# A nanobody interface with a DUF6881 protein

The target is a DUF6881 domain-containing protein from Enterobacterales: MKYIKVHWDHLFDDEPTELYSEIDDSRYEVRKVEVFSTGELIFSDQSTPKDISTLGELPIPSLNEINKDSQFKAIYIDADEFENVWIKAIKK

The starting binder is a nanobody: QVQLVESGGALVQPGGSLRLSCAASGFDFSDDYMSWYRQAPGKEREWVAAIKSSSGQTSYEDSVKGRFTISRDDARNTVYLQMNSLKPEDTAVYYCARFSSQNIYLPDYWGQGTQVTVSS

Predicted structure:
Amino acid sequence: MKYIKVHWDHLFDDEPTELYSEIDDSRYEVRKVEVFSTGELIFSDQSTPKDISTLGELPIPSLNEINKDSQFKAIYIDADEFENVWIKAIKK
Amino acid sequence: QVQLVESGGALVQPGGSLRLSCAASGFDFSDDYMSWYRQAPGKEREWVAAIKSSSGQTSYEDSVKGRFTISRDDARNTVYLQMNSLKPEDTAVYYCARFSSQNIYLPDYWGQGTQVTVSS
């Protein structure tokens, strides 16, 4: 598994400003946390119903490709950083 | 099948104005968001502006804020880029692109591009 964090610089009020993804060897998202400017966290995994899931249906592009767009700043993170945000998201 | 067709590119003097159009077909225009990108000779493509289908909210790259306006016409399935106060550094091929809500990092579809040249 690989883990990525993407900062998304935008002025939309209904899209996340940070996205955390756990991706498999084929670069498909298997867990995702979206962080909104309000501090709200939304999570999805493979058990999340398709009509509310935020998991992408396409492989995540290389970080070099993502970073070519000035809206985004993407980095790899370790599993511990992902798990910390995941645990926060699944708590109610 | 999705098609995106840009038009309106021209030669214009510095300080001039130009409106680009992107005619879209083959998808539900109201469920996606659309962007303009540009690519100057010898440079990488850069993002310019985006508009969300659902809210009409817009976002702009810093160098075009206050000069460019992205808008949409749902009845015509068309996205516009109004470009004012044009500068030589705005010279590029302009592409419209469509994103689905399923993957925001890369466009699903690109247009063929329209050439904008700003020169005295």
């Amino acid at each position: 598994m690989k883990y990525i964090k993407v900062h998304w610089d935008h002025l939309f009020d209904d899209e996340p400003t940070e996205l955390y993804s756990e991706i498999d060897d084929s670069r498909y998202e298997v867990r995702k946390v979206e962080v909104f400017s309000t501090g709200e966290l939304i999570f999805s995994d493979q058990s999340t119903p398709k009509d509310i899931s935020t998991l992408g249906e396409l492989p995540i592009p290389s970080l070099n490709e993502i970073n070519k767009d000035s809206q985004f700043k993407a980095i790899y993170i370790d599993a511990d950083e992902f798990e910390n945000v995941w645990i926060k998201a699944i708590k109610k | 099948q999705v098609q995106l067709v840009e038009s309106g590119g021209a030669l214009v003097q510095p300080g001039g104005s130009l409106r680009l159009s992107c005619a879209a077909s083959g998808f539900d225009f109201s469920d996606d968001y659309m962007s303009w990108y540009r690519q100057a000779p010898g440079k990488e493509r850069e993002w310019v502006a985006a508009i969300k289908s659902s809210s009409g909210q817009t976002s702009y790259e810093d160098s075009v804020k206050g000069r460019f306006t992205i808008s949409r016409d749902d009845a015509r399935n068309t996205v516009y880029l109004q470009m004012n106060s044009l500068k030589p550094e705005d010279t590029a091929v302009y592409y419209c692109a469509r994103f689905s809500s399923q993957n925001i990092y890369l466009p699903d579809y690109w247009g063929q591009g329209t050439q904008v040249t700003v020169s005295s």

Numbering runs sequentially along each chain, without an antibody scheme. All structures and effects here are computed, and real binding may differ.

The binder's CDR2 meets a target loop carrying Phe12 and the acidic run Asp13, Asp14 and Glu15. CDR3 covers a hydrophobic patch that includes target Val6, Trp8, Leu19 and Phe72, while the framework touches target Asp69 and Gln71. Each mutant is made from, and compared with, the incumbent, the best binder so far.

## The Phe12 loop and the hydrophobic patch

Ala50Lys lengthens a CDR2 residue that only grazes target Phe12. With this replacement, predicted binding holds steady, and the starting design stays. The lysine reaches target Phe12 and Gln71, but binder Ser59 loses Phe12, so gains and losses may cancel.

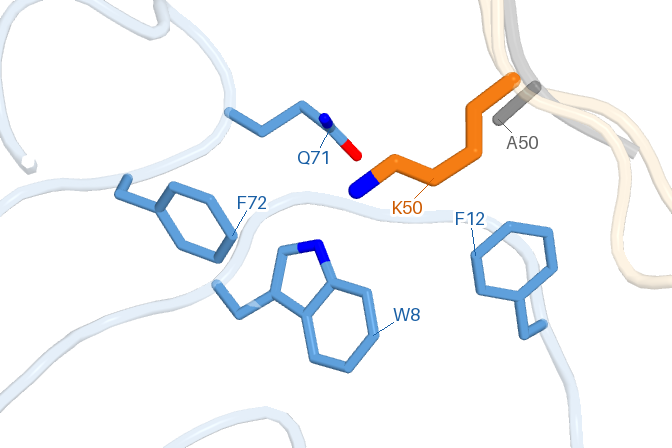
Ala50Lys near target Phe12 and Gln71, with the old side chain gray, the new one orange and target residues blue. Each close-up shows one of several predicted models, with close polar atoms joined by dashes; only those that persist from model to model count as bonds in the text.

Ser59Asp changes a CDR2 serine resting on target Phe12. The mutant is predicted to perform on par with the incumbent and is not kept. The aspartate adds packing on target His10 and Leu11 and a hydrogen bond to the Leu11 backbone, without evident benefit.

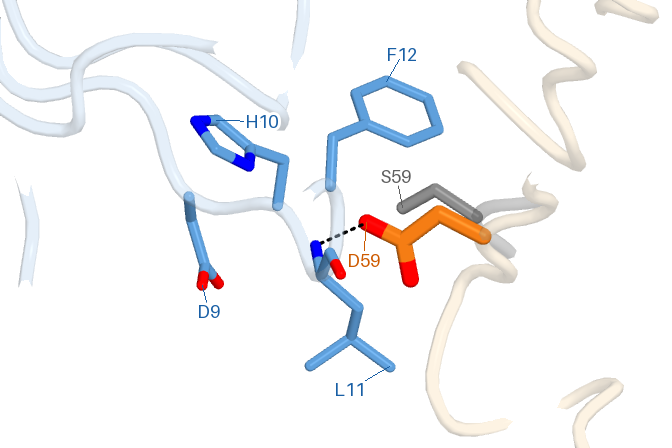
Ser59Asp beside target His10, Leu11 and Phe12.

Tyr33Arg+Ile104Phe alters a CDR1 tyrosine that skims target Trp8 and a CDR3 isoleucine lying against Trp8 and Leu19. Where both are made, predicted affinity climbs, and the pair is carried forward. Arg33 spans target Trp8 and Phe12, while Phe104 keeps the isoleucine's partners. Either could cover this aromatic surface better, but their contributions are not separated.

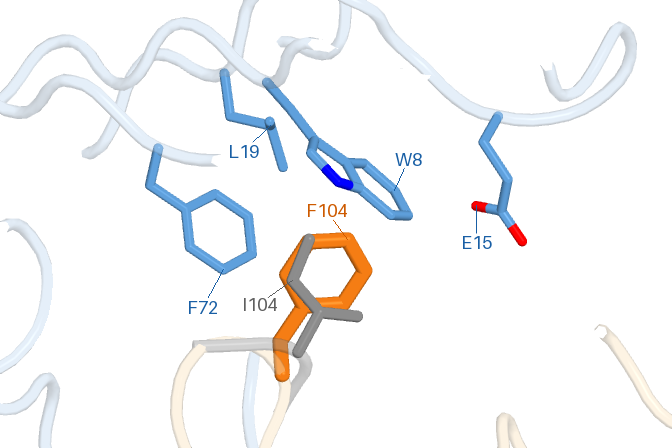
Ile104Phe among target Trp8, Leu19 and Phe72.

Lys52Ser shortens a CDR2 lysine that touches target Phe12 and forms salt bridges with Asp14 and Glu15. The computed change in binding is a decrease, so Lys52 stays. Serine retains only Phe12, suggesting that charge pairing with the acidic loop matters.

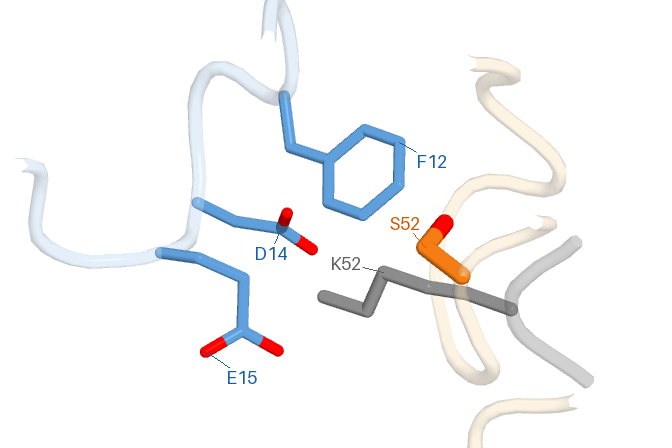
Lys52Ser facing target Phe12, Asp14 and Glu15.

Arg33Leu+Tyr105Asn replaces the arginine on target Trp8 and Phe12 and a CDR3 tyrosine set among target Val6, Ile60, Ile66 and Phe72. If we introduce both, modelled binding loosens, and neither is kept. Leu33 preserves the arginine's partners, but Asn105 holds only Phe72 and the binder shifts on the target. A small polar group probably suits this patch poorly, though either replacement may contribute.

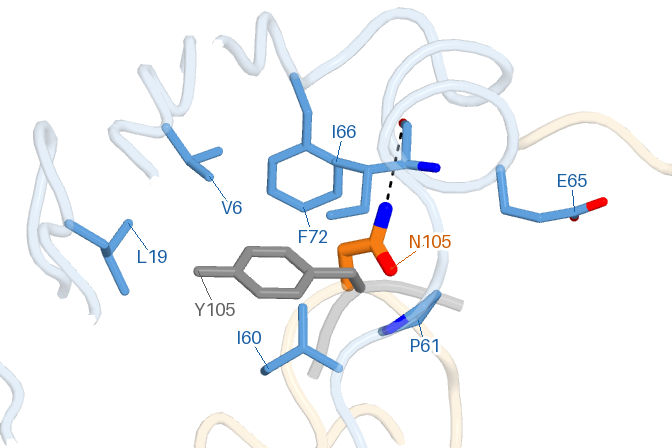
Tyr105Asn among target Val6, Ile60, Ile66 and Phe72.

## The backbone at Leu58 and Leu11

Asn103Glu changes a CDR3 residue in marginal contact with target Leu58. The mutant is predicted to outperform the incumbent and succeeds it. Glu103 lies against target Gly56 and Leu58 and hydrogen-bonds to the backbone of Glu57 and Leu58, whose amides likely suit a carboxylate. Elsewhere, binder Glu44 gains a salt bridge to target Lys68, and binder Ser59 loses a hydrogen bond it had acquired with target Leu11.

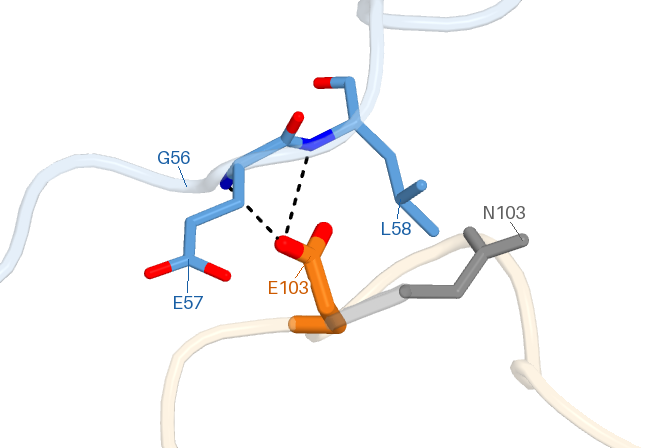
Asn103Glu beside target Gly56, Glu57 and Leu58.

Ser59Asp returns in this new background, where the serine again touches only target Phe12. Predicted affinity now climbs, and Asp59 is adopted. It makes the same contacts with target His10, Leu11 and Phe12 as before, including the backbone hydrogen bond, so these alone do not explain the different outcome.

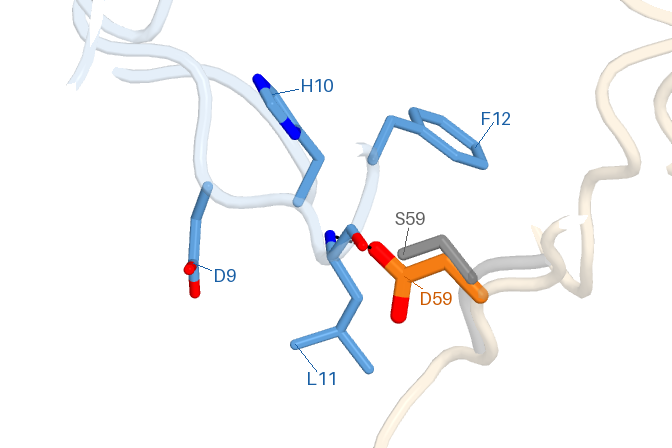
Ser59Asp against the target loop from Asp9 to Phe12.

## Around Trp8 and Phe12

Arg33Tyr+Phe104Leu replaces the arginine bridging target Trp8 and Phe12 and a ring that now touches target Trp8, Pro16 and Leu19. The computed result is a large decrease in binding, and the pair is dropped. Each new residue contacts only Trp8, so thinner coverage at either position may be responsible.

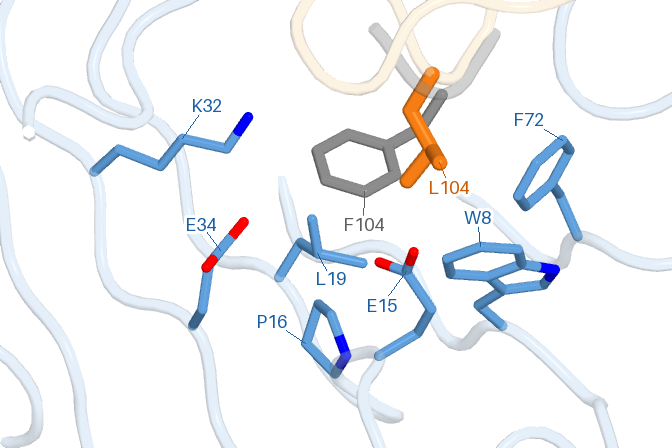
Phe104Leu near target Trp8, Pro16 and Leu19.

Phe104Met changes that same ring alone. With methionine in place, the prediction is looser binding, and Phe104 remains. Methionine keeps target Trp8 but loses Pro16 and Leu19, suggesting that a broad, rigid ring fills the space better than a flexible chain.

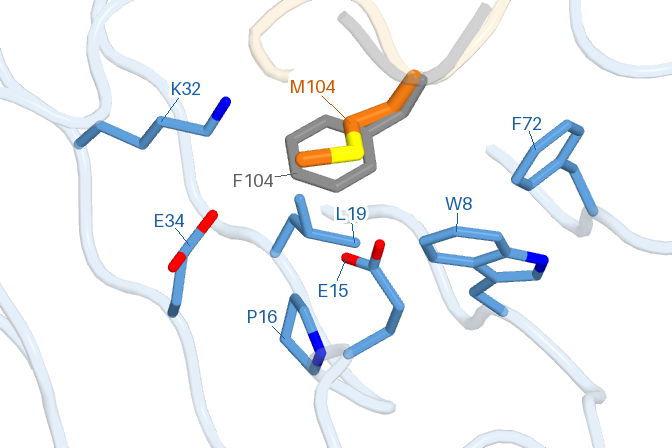
Phe104Met near target Trp8, Pro16 and Leu19.

Ala50Glu puts an acid in place of the alanine at the edge of target Phe12. The mutant is predicted to perform far worse than the incumbent and is discarded. Glu50 contacts that ring while binder Arg33 loses it. Because lysine was tolerated here in the starting design, charge is a likelier cause than size.

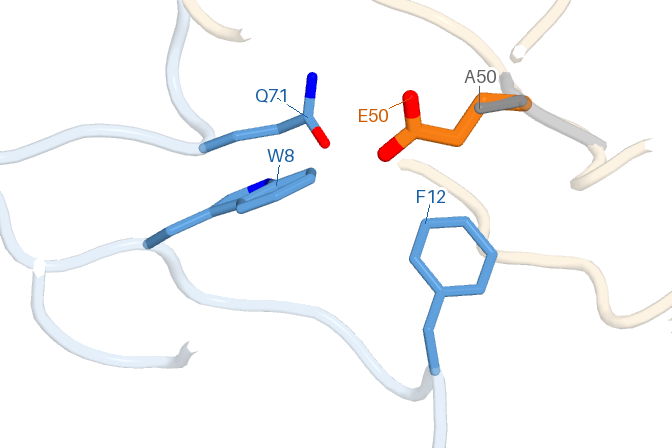
Ala50Glu near target Trp8, Phe12 and Gln71.

Asp59Arg reverses the charge of the residue lying along target His10, Leu11 and Phe12. Predicted affinity falls steeply, so Asp59 stays. Arginine keeps His10 and gains a salt bridge and a backbone hydrogen bond with target Asp9, but these apparently cannot compensate for leaving Leu11 and Phe12.

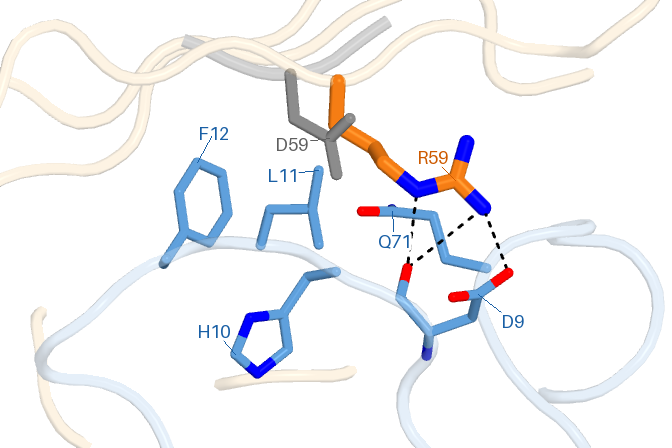
Asp59Arg beside target Asp9, His10, Leu11 and Phe12.

## The loops flanking the patch

Glu103Asp+Leu106Val shortens two CDR3 residues, one bonded to the backbone of target Glu57 and Leu58, the other touching target Pro61. The computed change in binding is an increase, and both are kept. Asp103 preserves the hydrogen bonds despite the nearby charge of Glu57, and Val106 adds Leu58. Binder Gln102 also gains contacts with target Lys32 and Thr54. The loop may seat more closely, though neither replacement can be credited alone.

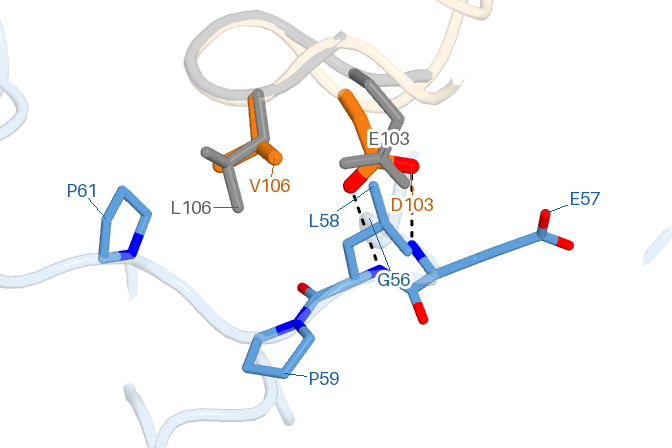
Glu103Asp+Leu106Val along target Glu57, Leu58 and Pro61.

Asp59Ile exchanges the carboxylate bonded to the target Leu11 backbone for a hydrocarbon. If we introduce it, expected binding loosens, and the incumbent stands. Isoleucine touches target His10, Leu11, Phe12 and Gln71, but its side chain cannot hydrogen-bond, which probably outweighs the wider packing.

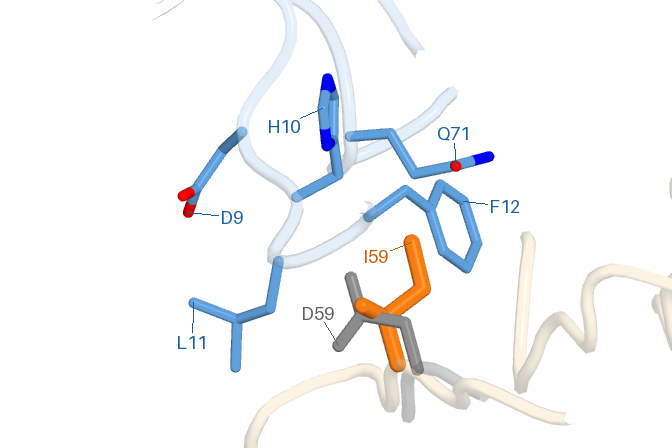
Asp59Ile near target His10, Leu11, Phe12 and Gln71.

Lys52Arg+Pro107Val alters the lysine paired with target Asp14 and Glu15 and a CDR3 proline that brushes target Leu58. The mutant performs far worse in the prediction and is set aside. Arg52 keeps both salt bridges, Val107 makes no lasting contact, and binder Asp59 loses target His10, Phe12 and its bond to Leu11. The bulkier cation may disturb CDR2, or removing proline may loosen CDR3.

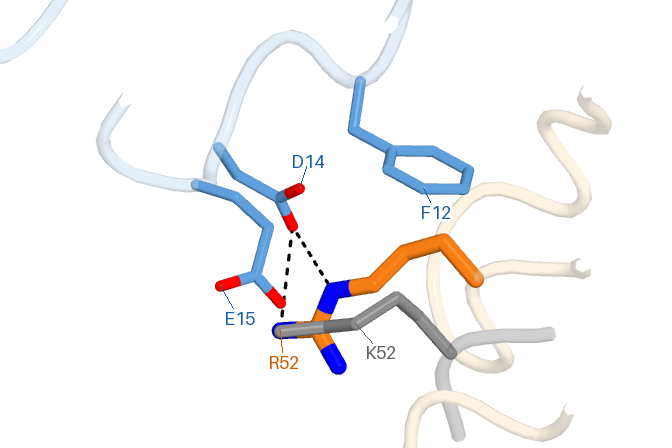
Lys52Arg facing target Phe12, Asp14 and Glu15.

Gln102Asn trims a CDR3 residue that touches target Thr54 and makes backbone-mediated hydrogen bonds with Lys32, Ser53 and Leu55. Predicted affinity is preserved, and Gln102 stays. Asparagine retains these bonds and adds packing on Leu55, so either amide seems to fit.

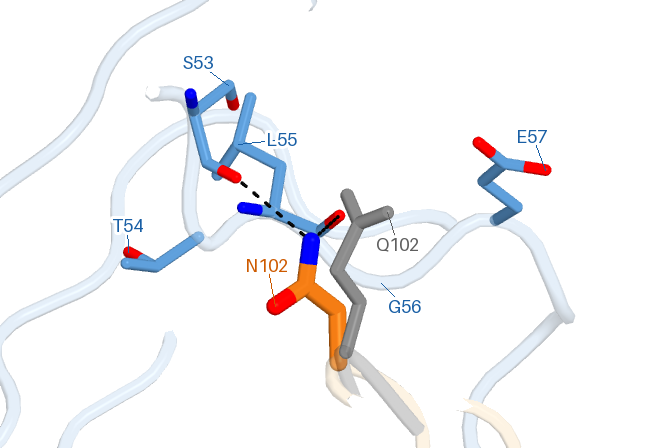
Gln102Asn beside target Ser53, Thr54 and Leu55.

Arg33Phe+Gln102Arg replaces that glutamine together with the arginine on target Trp8 and Phe12. The computed effect is a large decrease in binding, and neither is retained. Phe33 touches both rings and target Glu15. Arg102 pairs with target Glu57 and bonds to the backbone of target Lys50 and Ser53, but gives up Lys32, Thr54 and Leu55. That rearrangement or the lost charge at binder position 33 could account for the drop.

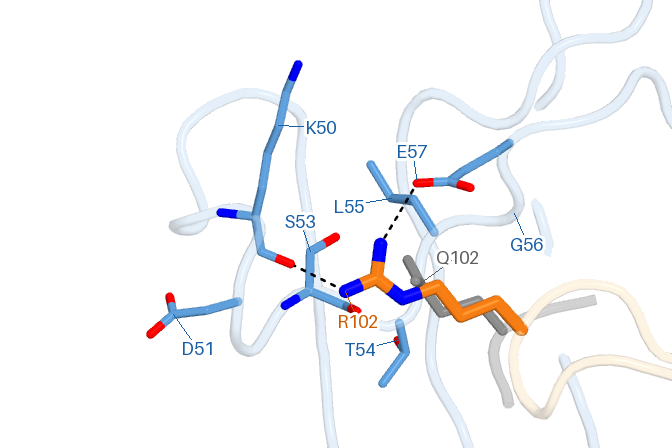
Gln102Arg near target Lys50, Ser53 and Glu57.

Arg33Tyr alone restores the starting residue in place of the arginine spanning target Trp8 and Phe12. The prediction is much looser binding, so Arg33 stays. Tyrosine reaches only Trp8, and binder Gln102 and Phe104 both lose target Lys32. This isolates a contribution from arginine, plausibly through its reach and its positive charge near the acidic loop.

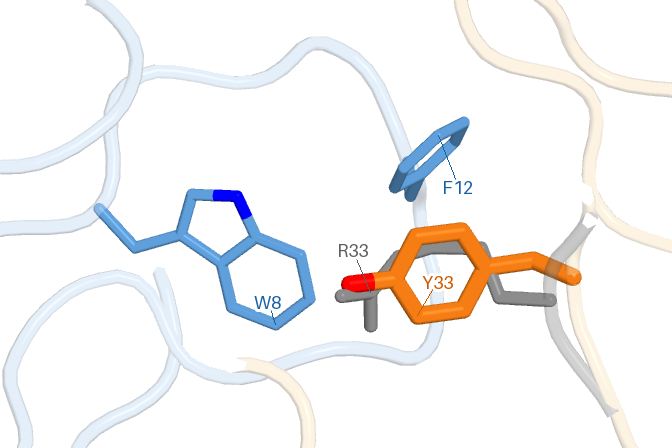
Arg33Tyr beside target Trp8 and Phe12.

Gln57Tyr+Asp103Asn changes a CDR2 glutamine that touches target Phe12 and hydrogen-bonds to Asp13, plus the aspartate bonded to the backbone of target Glu57 and Leu58. The mutant is predicted to perform far worse than the incumbent and is dropped. Tyr57 and Asn103 merely rest on Phe12 and Leu58, respectively. The missing hydrogen bonds are a likely cause, with each position's share unresolved.

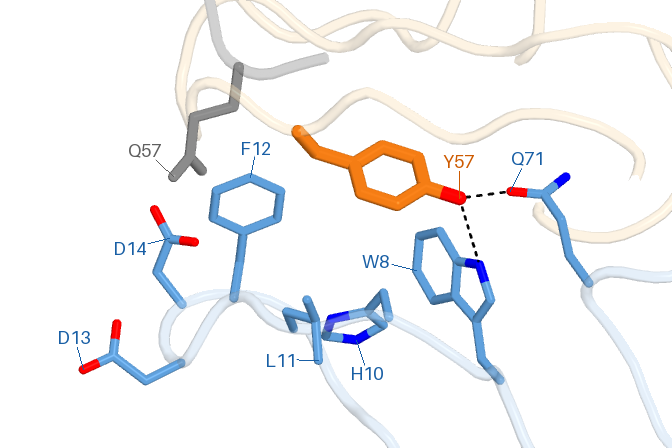
Gln57Tyr near target Phe12 and Asp13.

## The interface as a whole

The best design overall carries Tyr33Arg+Ser59Asp+Asn103Asp+Ile104Phe+Leu106Val. Its interface is modelled with confidence, and it is predicted to bind far better than the start.

Its sequence is: QVQLVESGGALVQPGGSLRLSCAASGFDFSDDRMSWYRQAPGKEREWVAAIKSSSGQTDYEDSVKGRFTISRDDARNTVYLQMNSLKPEDTAVYYCARFSSQDFYVPDYWGQGTQVTVSS

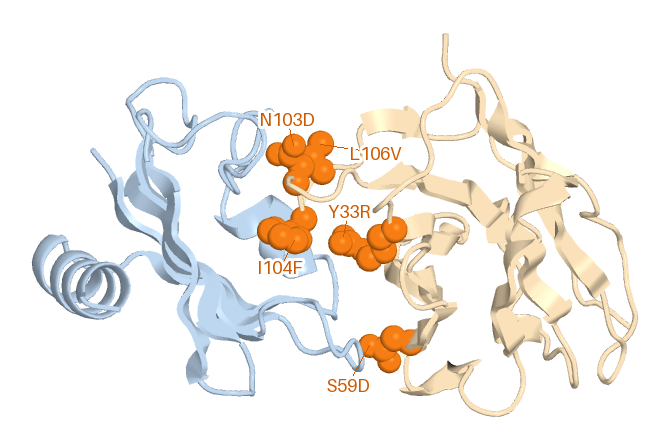
The final complex, with the target pale blue, the binder pale orange and side chains that differ from the start as orange spheres.

Along the target's acidic Phe12 loop, the predictions favor a binder with arginine at 33, lysine at 52 for salt bridges, and aspartate at 59 to engage the backbone. Over the hydrophobic patch they favor phenylalanine at 104. Beside the target segment from Ser53 to Leu58, they favor a carboxylate at binder position 103 and accept either amide at 102. Binder Gln57, Tyr105, Val106 and Pro107 also appear worth keeping, though the evidence comes only from paired replacements.

The predictions disfavor binder glutamate at 50, tyrosine at 33, serine at 52, methionine at 104, and arginine or isoleucine at 59. More broadly, they argue against trading hydrogen bonds to the target's backbone for a new salt bridge or extra packing.